The target is the macrophage migration inhibitory factor homolog from Wuchereria bancrofti.

Target sequence: PYFTIDTNKPQDSISSAFLKKAPNVVPKALGKPESYVSIHVNGGQPMVFGGSEDPCPVCVLKSIGCVGPKVNNSHAEKLYKLLADELKIPKNRCYIESVDIEASSMAFNGSTFG

Starting minibinder sequence: SAERRLDRIFRRLNRRYTRDLRRARRRYRRAVRRGDGSKEELADRYYDEKQAVFDKYAAKLEKRSKGINYTALEQRQLYAFEKGFDSIADD

Predicted complex (target, then binder):
């Protein structure tokens, strides 16, 4: 799985604690092993939400399966807690998009998964 | 053929992977019944056990699939391991 954060928080304010915890929290939420999770934080981006430049990240969770209407709220709860605890982002200023990716649409190590 | 031989090896690895995940699930269910920790502690331990099983069989898969001609077969089997990781562990 792949978890991307675009944020207006400065890049150097992204804590090492977040980068240590996210590779465990994200796959645990999905019910997937940790071994192939990619975490990417893009700081210092020009962003506004609701007319305010207060921290307002946009997050995308991409996974081959293990996302969908029955589980996405459970995943979001855990991801919002991670963001609040480690990056101090209030949940009402952050979108989290979940994307189900076909196995044939994701490649790693020279081949797709499908 | 080499592909047919690898397919047999991968099916055997998958059966052993599934067995080991089911054993981890039984240990987890037993620990819950005995109250051997908080719900969160037991779930974390169970996840760690599943992760260890996955790592073991992912390493065996990589070792048995050395050779550039079989990367697609390796990736499909790795995906099969990931699909089983949570679904085999649940009733």

All structures and binding changes described here are computed, and none has been checked by measurement.

The first step is D86S, in helix 3 of the binder, where the aspartate rests against the target's loop residue G31. The variant's predicted affinity rises slightly above that of the starting design. The serine forms a hydrogen bond to the G31 backbone, and the binder's E82 now also lies against the target's K32. Glycine offers only backbone to bond with, which may suit a small hydroxyl better than a carboxylate. D86S is carried forward.

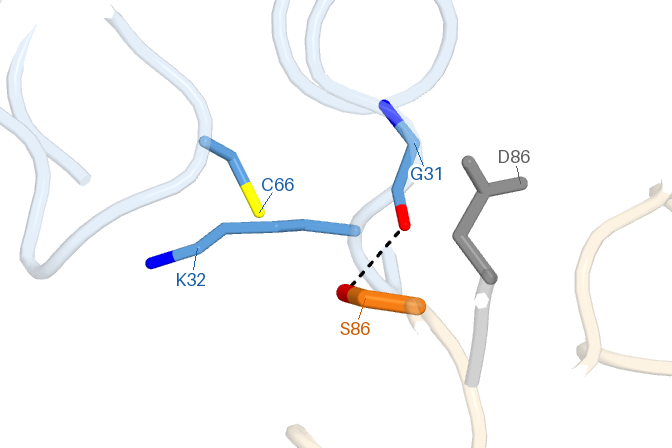
D86S, with the old side chain in gray, the new one in orange and the target's G31, K32 and C66 in blue. Each close-up shows one of several predicted models, with close polar atoms joined by dashes; the discussion ignores those that don't recur across predictions.

Next, Q51R and F54W change helix 2 together. Q51 touches the target's P33 and E34 and hydrogen-bonds to the E34 backbone and S35, while F54 leans on the target's P33 and Y36. What the pair does to modelled binding is weaken it, so it is dropped. R51 gains a salt bridge to E34 and W54 adds contact with S35, but the glutamine's hydrogen bonds disappear, as does the bond from the binder's D55 to S35. The larger side chains may crowd this loop, though their effects cannot be separated.

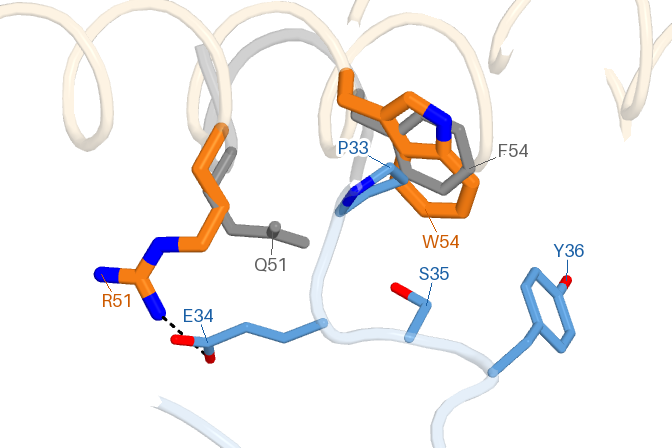
Q51R and F54W beside the target's P33, E34, S35 and Y36.

F54H, on its own, puts a smaller, more polar ring where phenylalanine meets the target's P33 and Y36. The prediction lists its effect on binding as slightly unfavorable, and F54 stays. Histidine still reaches P33 but loses Y36, suggesting that the phenyl ring is useful because it covers both.

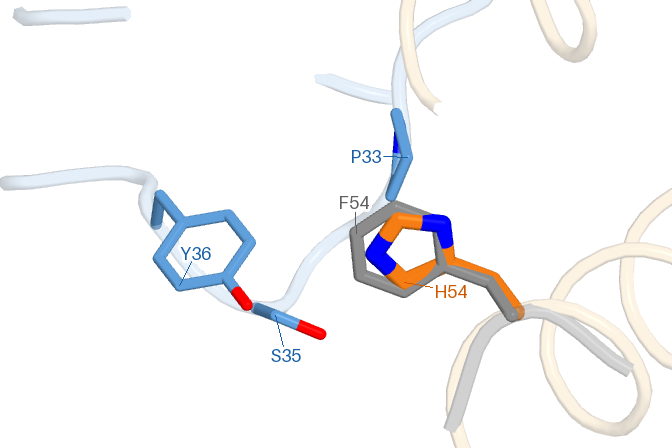
F54H beside the target's P33, S35 and Y36.

The following step combines E74K and E82D in helix 3. E74 only grazes the target's N109, whereas E82 lies against the target's K32 and P33 and forms a salt bridge with K32. As far as predicted binding goes, the pair is about neutral, and it is not kept. K74 makes no lasting contact, and D82 retains the salt bridge while giving up the close packing. The charge at position 82 may matter more than the reach, at least in this combination.

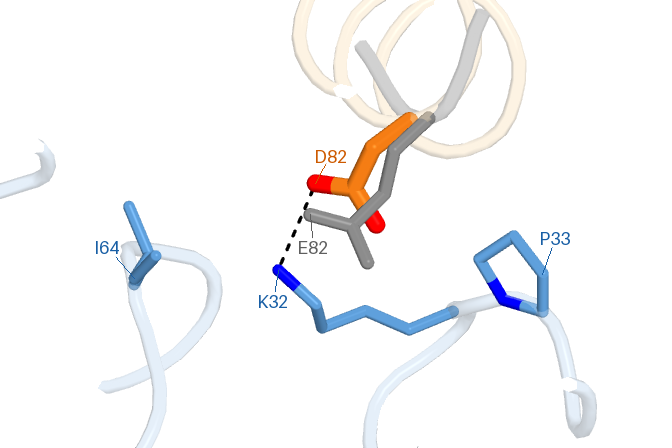
E82D with the target's K32, P33 and I64.

R76Y and E82Y place tyrosines on helix 3, replacing an arginine that skims the target's F113 and G114 and the glutamate paired with the target's K32. Carrying both, the design is predicted to be a far weaker binder than the best design so far, and they are discarded. The complex cannot be modelled reliably, so the new contacts are unknown. Loss of the salt bridge is a plausible cause, but R76Y may contribute.

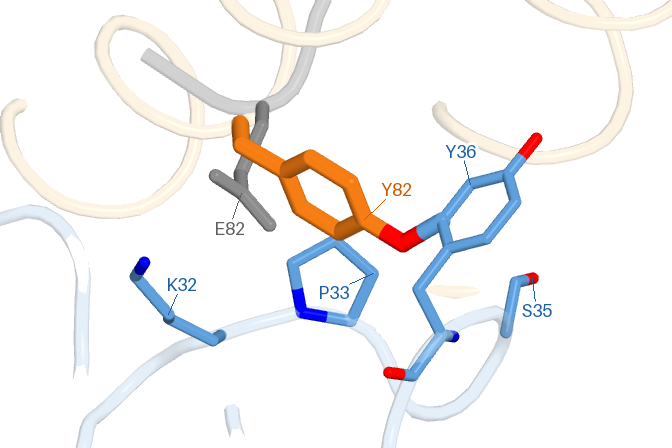
E82Y with the target's K32, P33, S35 and Y36.

Q51H and L78V alter the helix 2 glutamine that bonds to the target's E34 and S35, and a helix 3 leucine that touches the target's Y36. This variant's computed affinity sinks far below that of the best design so far, so neither swap is kept. No dependable bound arrangement emerges. Histidine may misplace the hydrogen bonds, or the shorter valine may fall short of Y36.

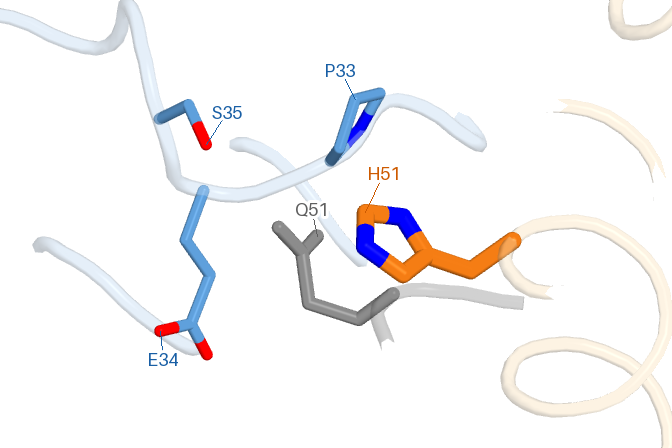
Q51H beside the target's P33, E34 and S35.

Q51D changes only the glutamine, at its site against the target's P33, E34 and S35. The swap is expected to weaken binding greatly, and it is set aside. The binder's placement becomes too uncertain to read contacts from. A likely reason is that aspartate brings a negative charge close to E34 and, unlike an amide, has no side-chain hydrogen to donate to the backbone.

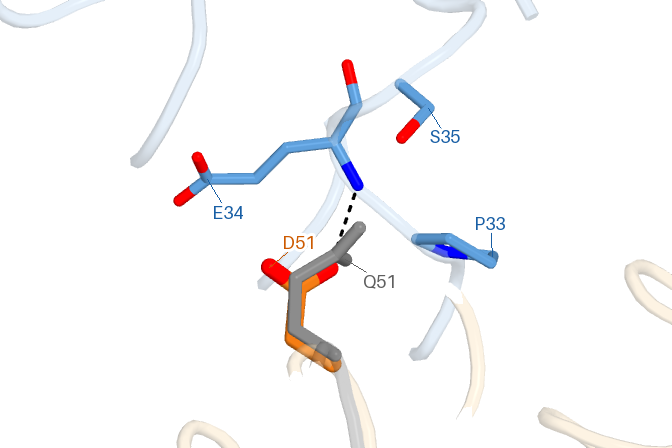
Q51D beside the target's P33, E34 and S35.

Another step joins D44R in helix 2 with Q75Y in helix 3. D44 forms a salt bridge with the target's K28, while Q75 touches the target's F108 and S111 and bonds to the F108 backbone. The computed effect on binding is strongly unfavorable, and the pair is dropped. Y75 contacts F108, S111 and the target's N109, to which it hydrogen-bonds, but R44 hardly reaches K28 and the binder's Y79 loses the target's F113. Reversing the charge opposite a lysine is probably costly, and the bulky tyrosine may also disturb nearby packing.

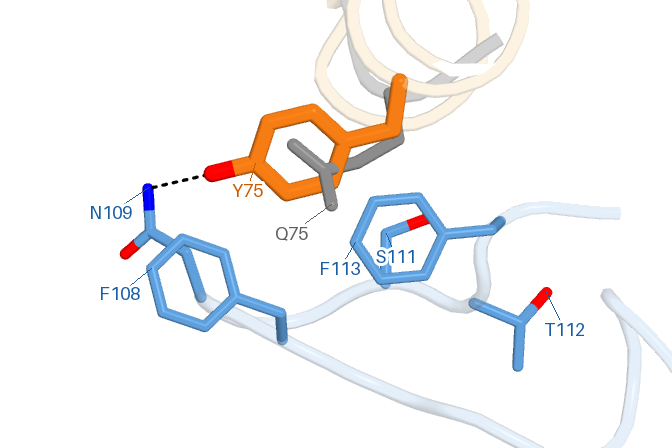
Q75Y among the target's F108, N109, S111, T112 and F113.

A72Q lengthens a helix 3 residue that just brushes the target's S111. For binding the target, it is predicted to be roughly neutral, so A72 remains. The glutamine hydrogen-bonds to S111 and to the backbone of the target's G114, while the binder's Y47 loses contact with the target's E34. The new bonds may do little more than replace bonds to water.

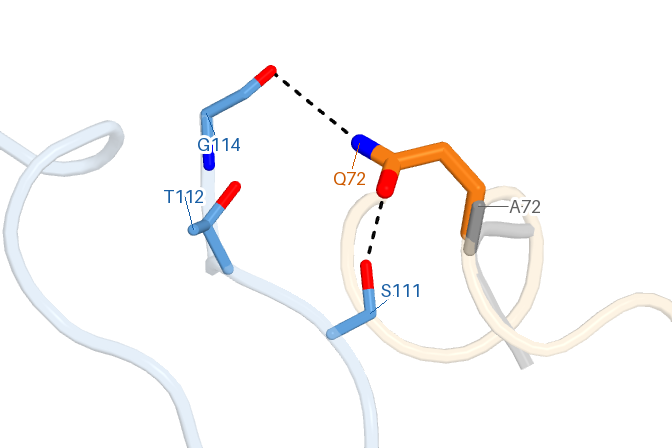
A72Q with the target's S111, T112 and G114.

F85Y adds a hydroxyl to the helix 3 ring that lies across the target's G31, K32 and P33. With it, the design is expected to bind far more weakly than the best design so far, and F85 is retained. There is no trustworthy model of the new contacts. One possibility is that the ring fits too snugly to leave room, or a bonding partner, for the hydroxyl.

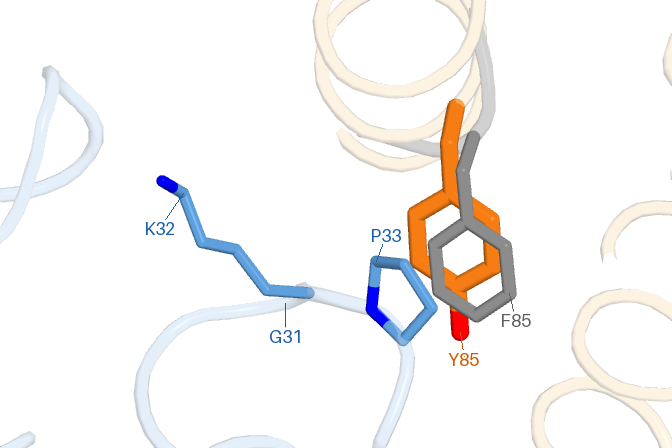
F85Y beside the target's G31, K32 and P33.

F54M and D55N change neighbors in helix 2: the ring against the target's P33 and Y36, and the aspartate bonded to the target's S35. The variant's predicted affinity falls below that of the best design so far, and both swaps are left behind. M54 touches only P33, and N55 has only a faint contact with S35. Losing Y36 echoes the histidine variant, although the missing hydrogen bond could matter as well.

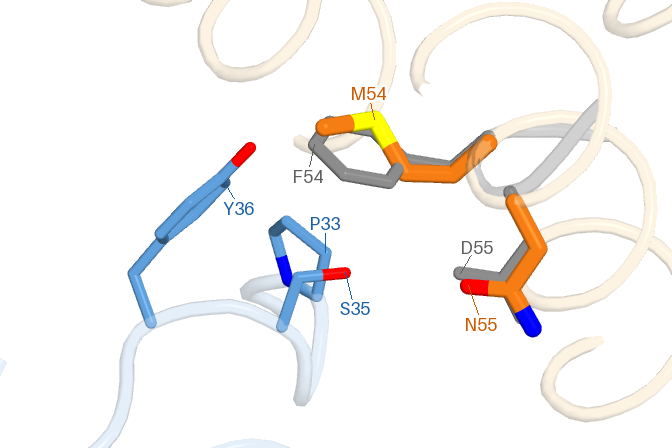
F54M and D55N with the target's P33, S35 and Y36.

K63R exchanges one positive side chain for another at a helix 2 position with no stable contact to the target. What it does to modelled binding is leave it about as it is, and it is not adopted. Arginine also stays clear of the target, and the contact shifts elsewhere appear to add up to little.

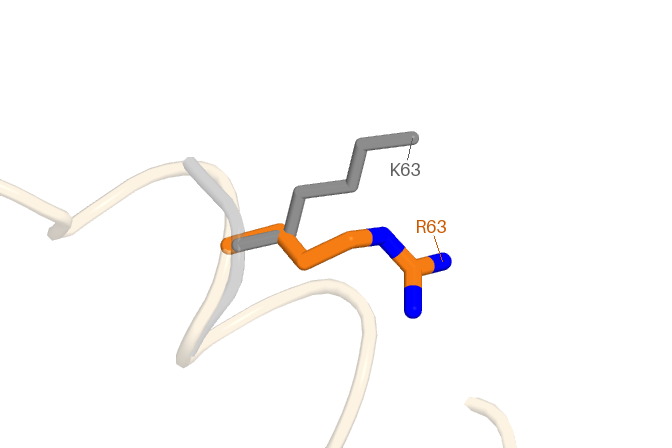
K63R, with no target residue near enough to be drawn.

Q51N and Q75V shorten two glutamines, the one in helix 2 that bonds to the target's E34 and S35, and the one in helix 3 that meets the target's F108 and S111. The prediction rates their effect on binding as favorable, and both enter the best design so far. N51 keeps the contact and backbone bond with E34, V75 nestles against S111 and the target's F113, and the binder's Y47 gains a bond to the backbone of the target's K28. A neutral amide may preserve what matters at position 51 while valine supplies a compact nonpolar partner for F113, but neither swap is tested alone.

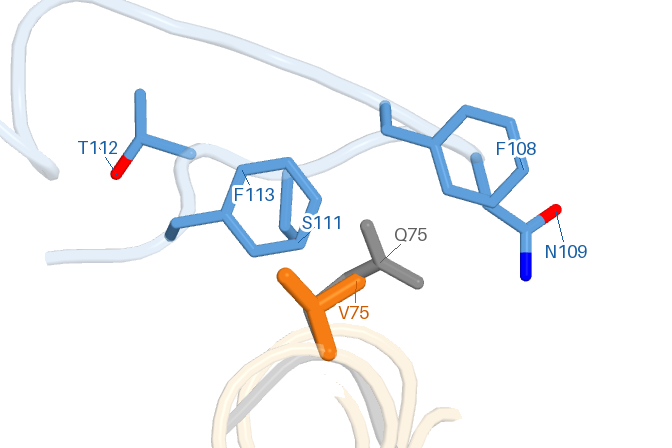
Q75V among the target's F108, N109, S111, T112 and F113.

L61S and E82D come next. L61, in helix 2, has no regular contact with the target, and E82 holds the target's K32 and P33. In terms of predicted binding, the pair is highly detrimental, and it is discarded. The binder no longer takes up a well-defined position. Because E82D is tolerated alongside E74K, suspicion falls on L61S, which may remove nonpolar support within the binder's own fold. The surrounding design has changed since that step, however, so E82D is not cleared.

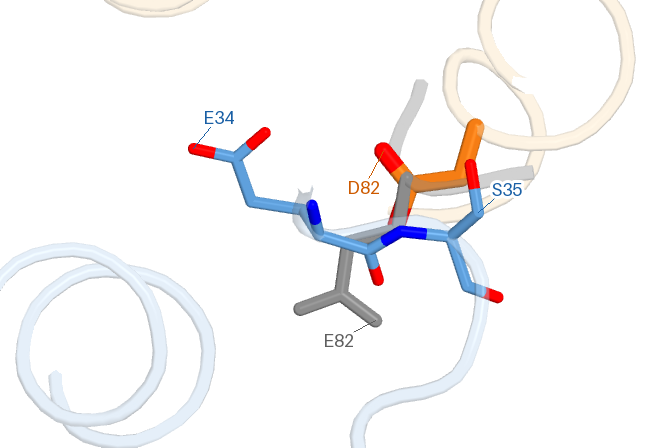
E82D, with the old binder laid onto the new pose and the target's E34 and S35 drawn.

F54N substitutes a small amide for the helix 2 ring that covers the target's P33 and Y36. Carrying it, the design is computed to be a much weaker binder than the best design so far, so F54 stays. Its bound geometry is unresolved. Asparagine probably offers too little nonpolar surface for the proline and tyrosine rings, whereas histidine, with its slight penalty, at least keeps a ring.

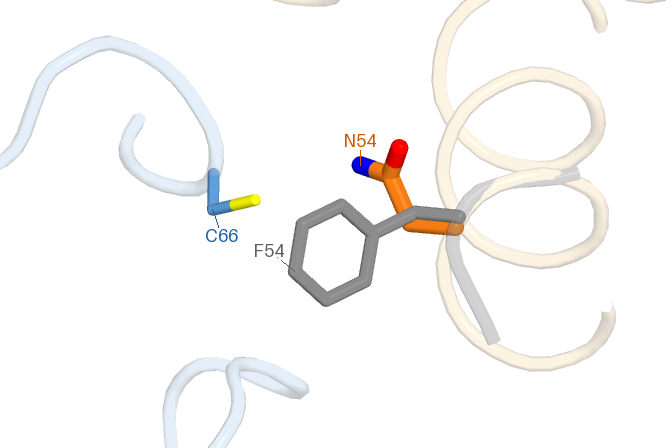
F54N, with the old binder laid onto the new pose and the target's C66 drawn.

Y70A and T71N change a binder loop residue that has no persistent target contact and the adjacent helix 3 threonine, which touches the target's G110. The variant's predicted affinity rises above that of the best design so far, and both swaps are kept. A70 still makes no lasting contact, while N71 hydrogen-bonds to the backbone of the target's N109. That bond may explain the gain, though an indirect effect of trimming the tyrosine cannot be excluded.

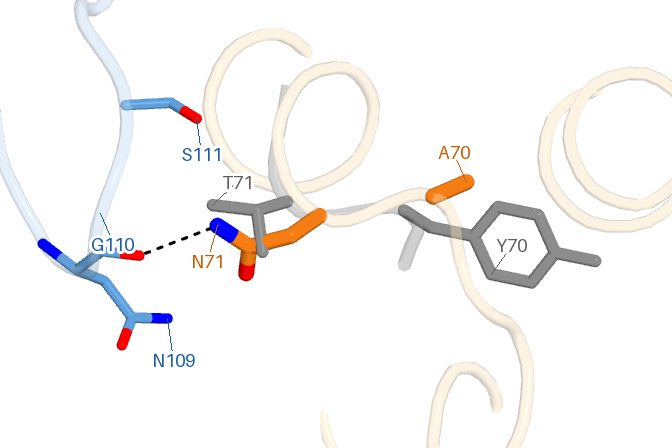
Y70A and T71N with the target's N109, G110 and S111.

The best design overall carries Q51N, Y70A, T71N, Q75V and D86S. Its interface is modelled with confidence, and it is predicted to bind far better than the start.

Final sequence: SAERRLDRIFRRLNRRYTRDLRRARRRYRRAVRRGDGSKEELADRYYDEKNAVFDKYAAKLEKRSKGINANALEVRQLYAFEKGFSSIADD

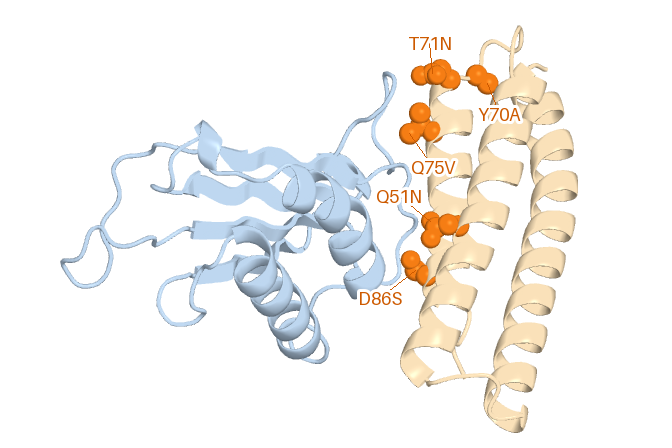
The whole final complex, with the target in pale blue, the binder in pale orange and the changed side chains as orange spheres.

The predictions favor a binder that covers the target's loop from G31 to Y36 with nonpolar side chains and pins its backbone with small, neutral polar ones. That means phenylalanines at binder positions 54 and 85 around the target's P33, serine at 86 for the G31 backbone, and an amide at 51 for the E34 backbone. The favored design also keeps acids at 44 and 82 opposite the target's K28 and K32, Y47 bonded to the backbone of those lysines, and D55 bonded to the target's S35.

Along the target's loop from F108 to F113, the predictions favor asparagine at binder position 71 and a compact valine at 75, each supported only as part of a pair. The binder's L78 contacts the target's Y36 and F108, and its Y79, never varied, contacts the target's I64, A103 and F113.

The clearest things to avoid are a negative charge at 51, a small polar residue at 54 and a ring hydroxyl at 85. Paired swaps also caution against removing the acids at 44 and 82 or making position 61 polar. Extra hydrogen bonds, as at position 72, do not by themselves ensure stronger predicted binding.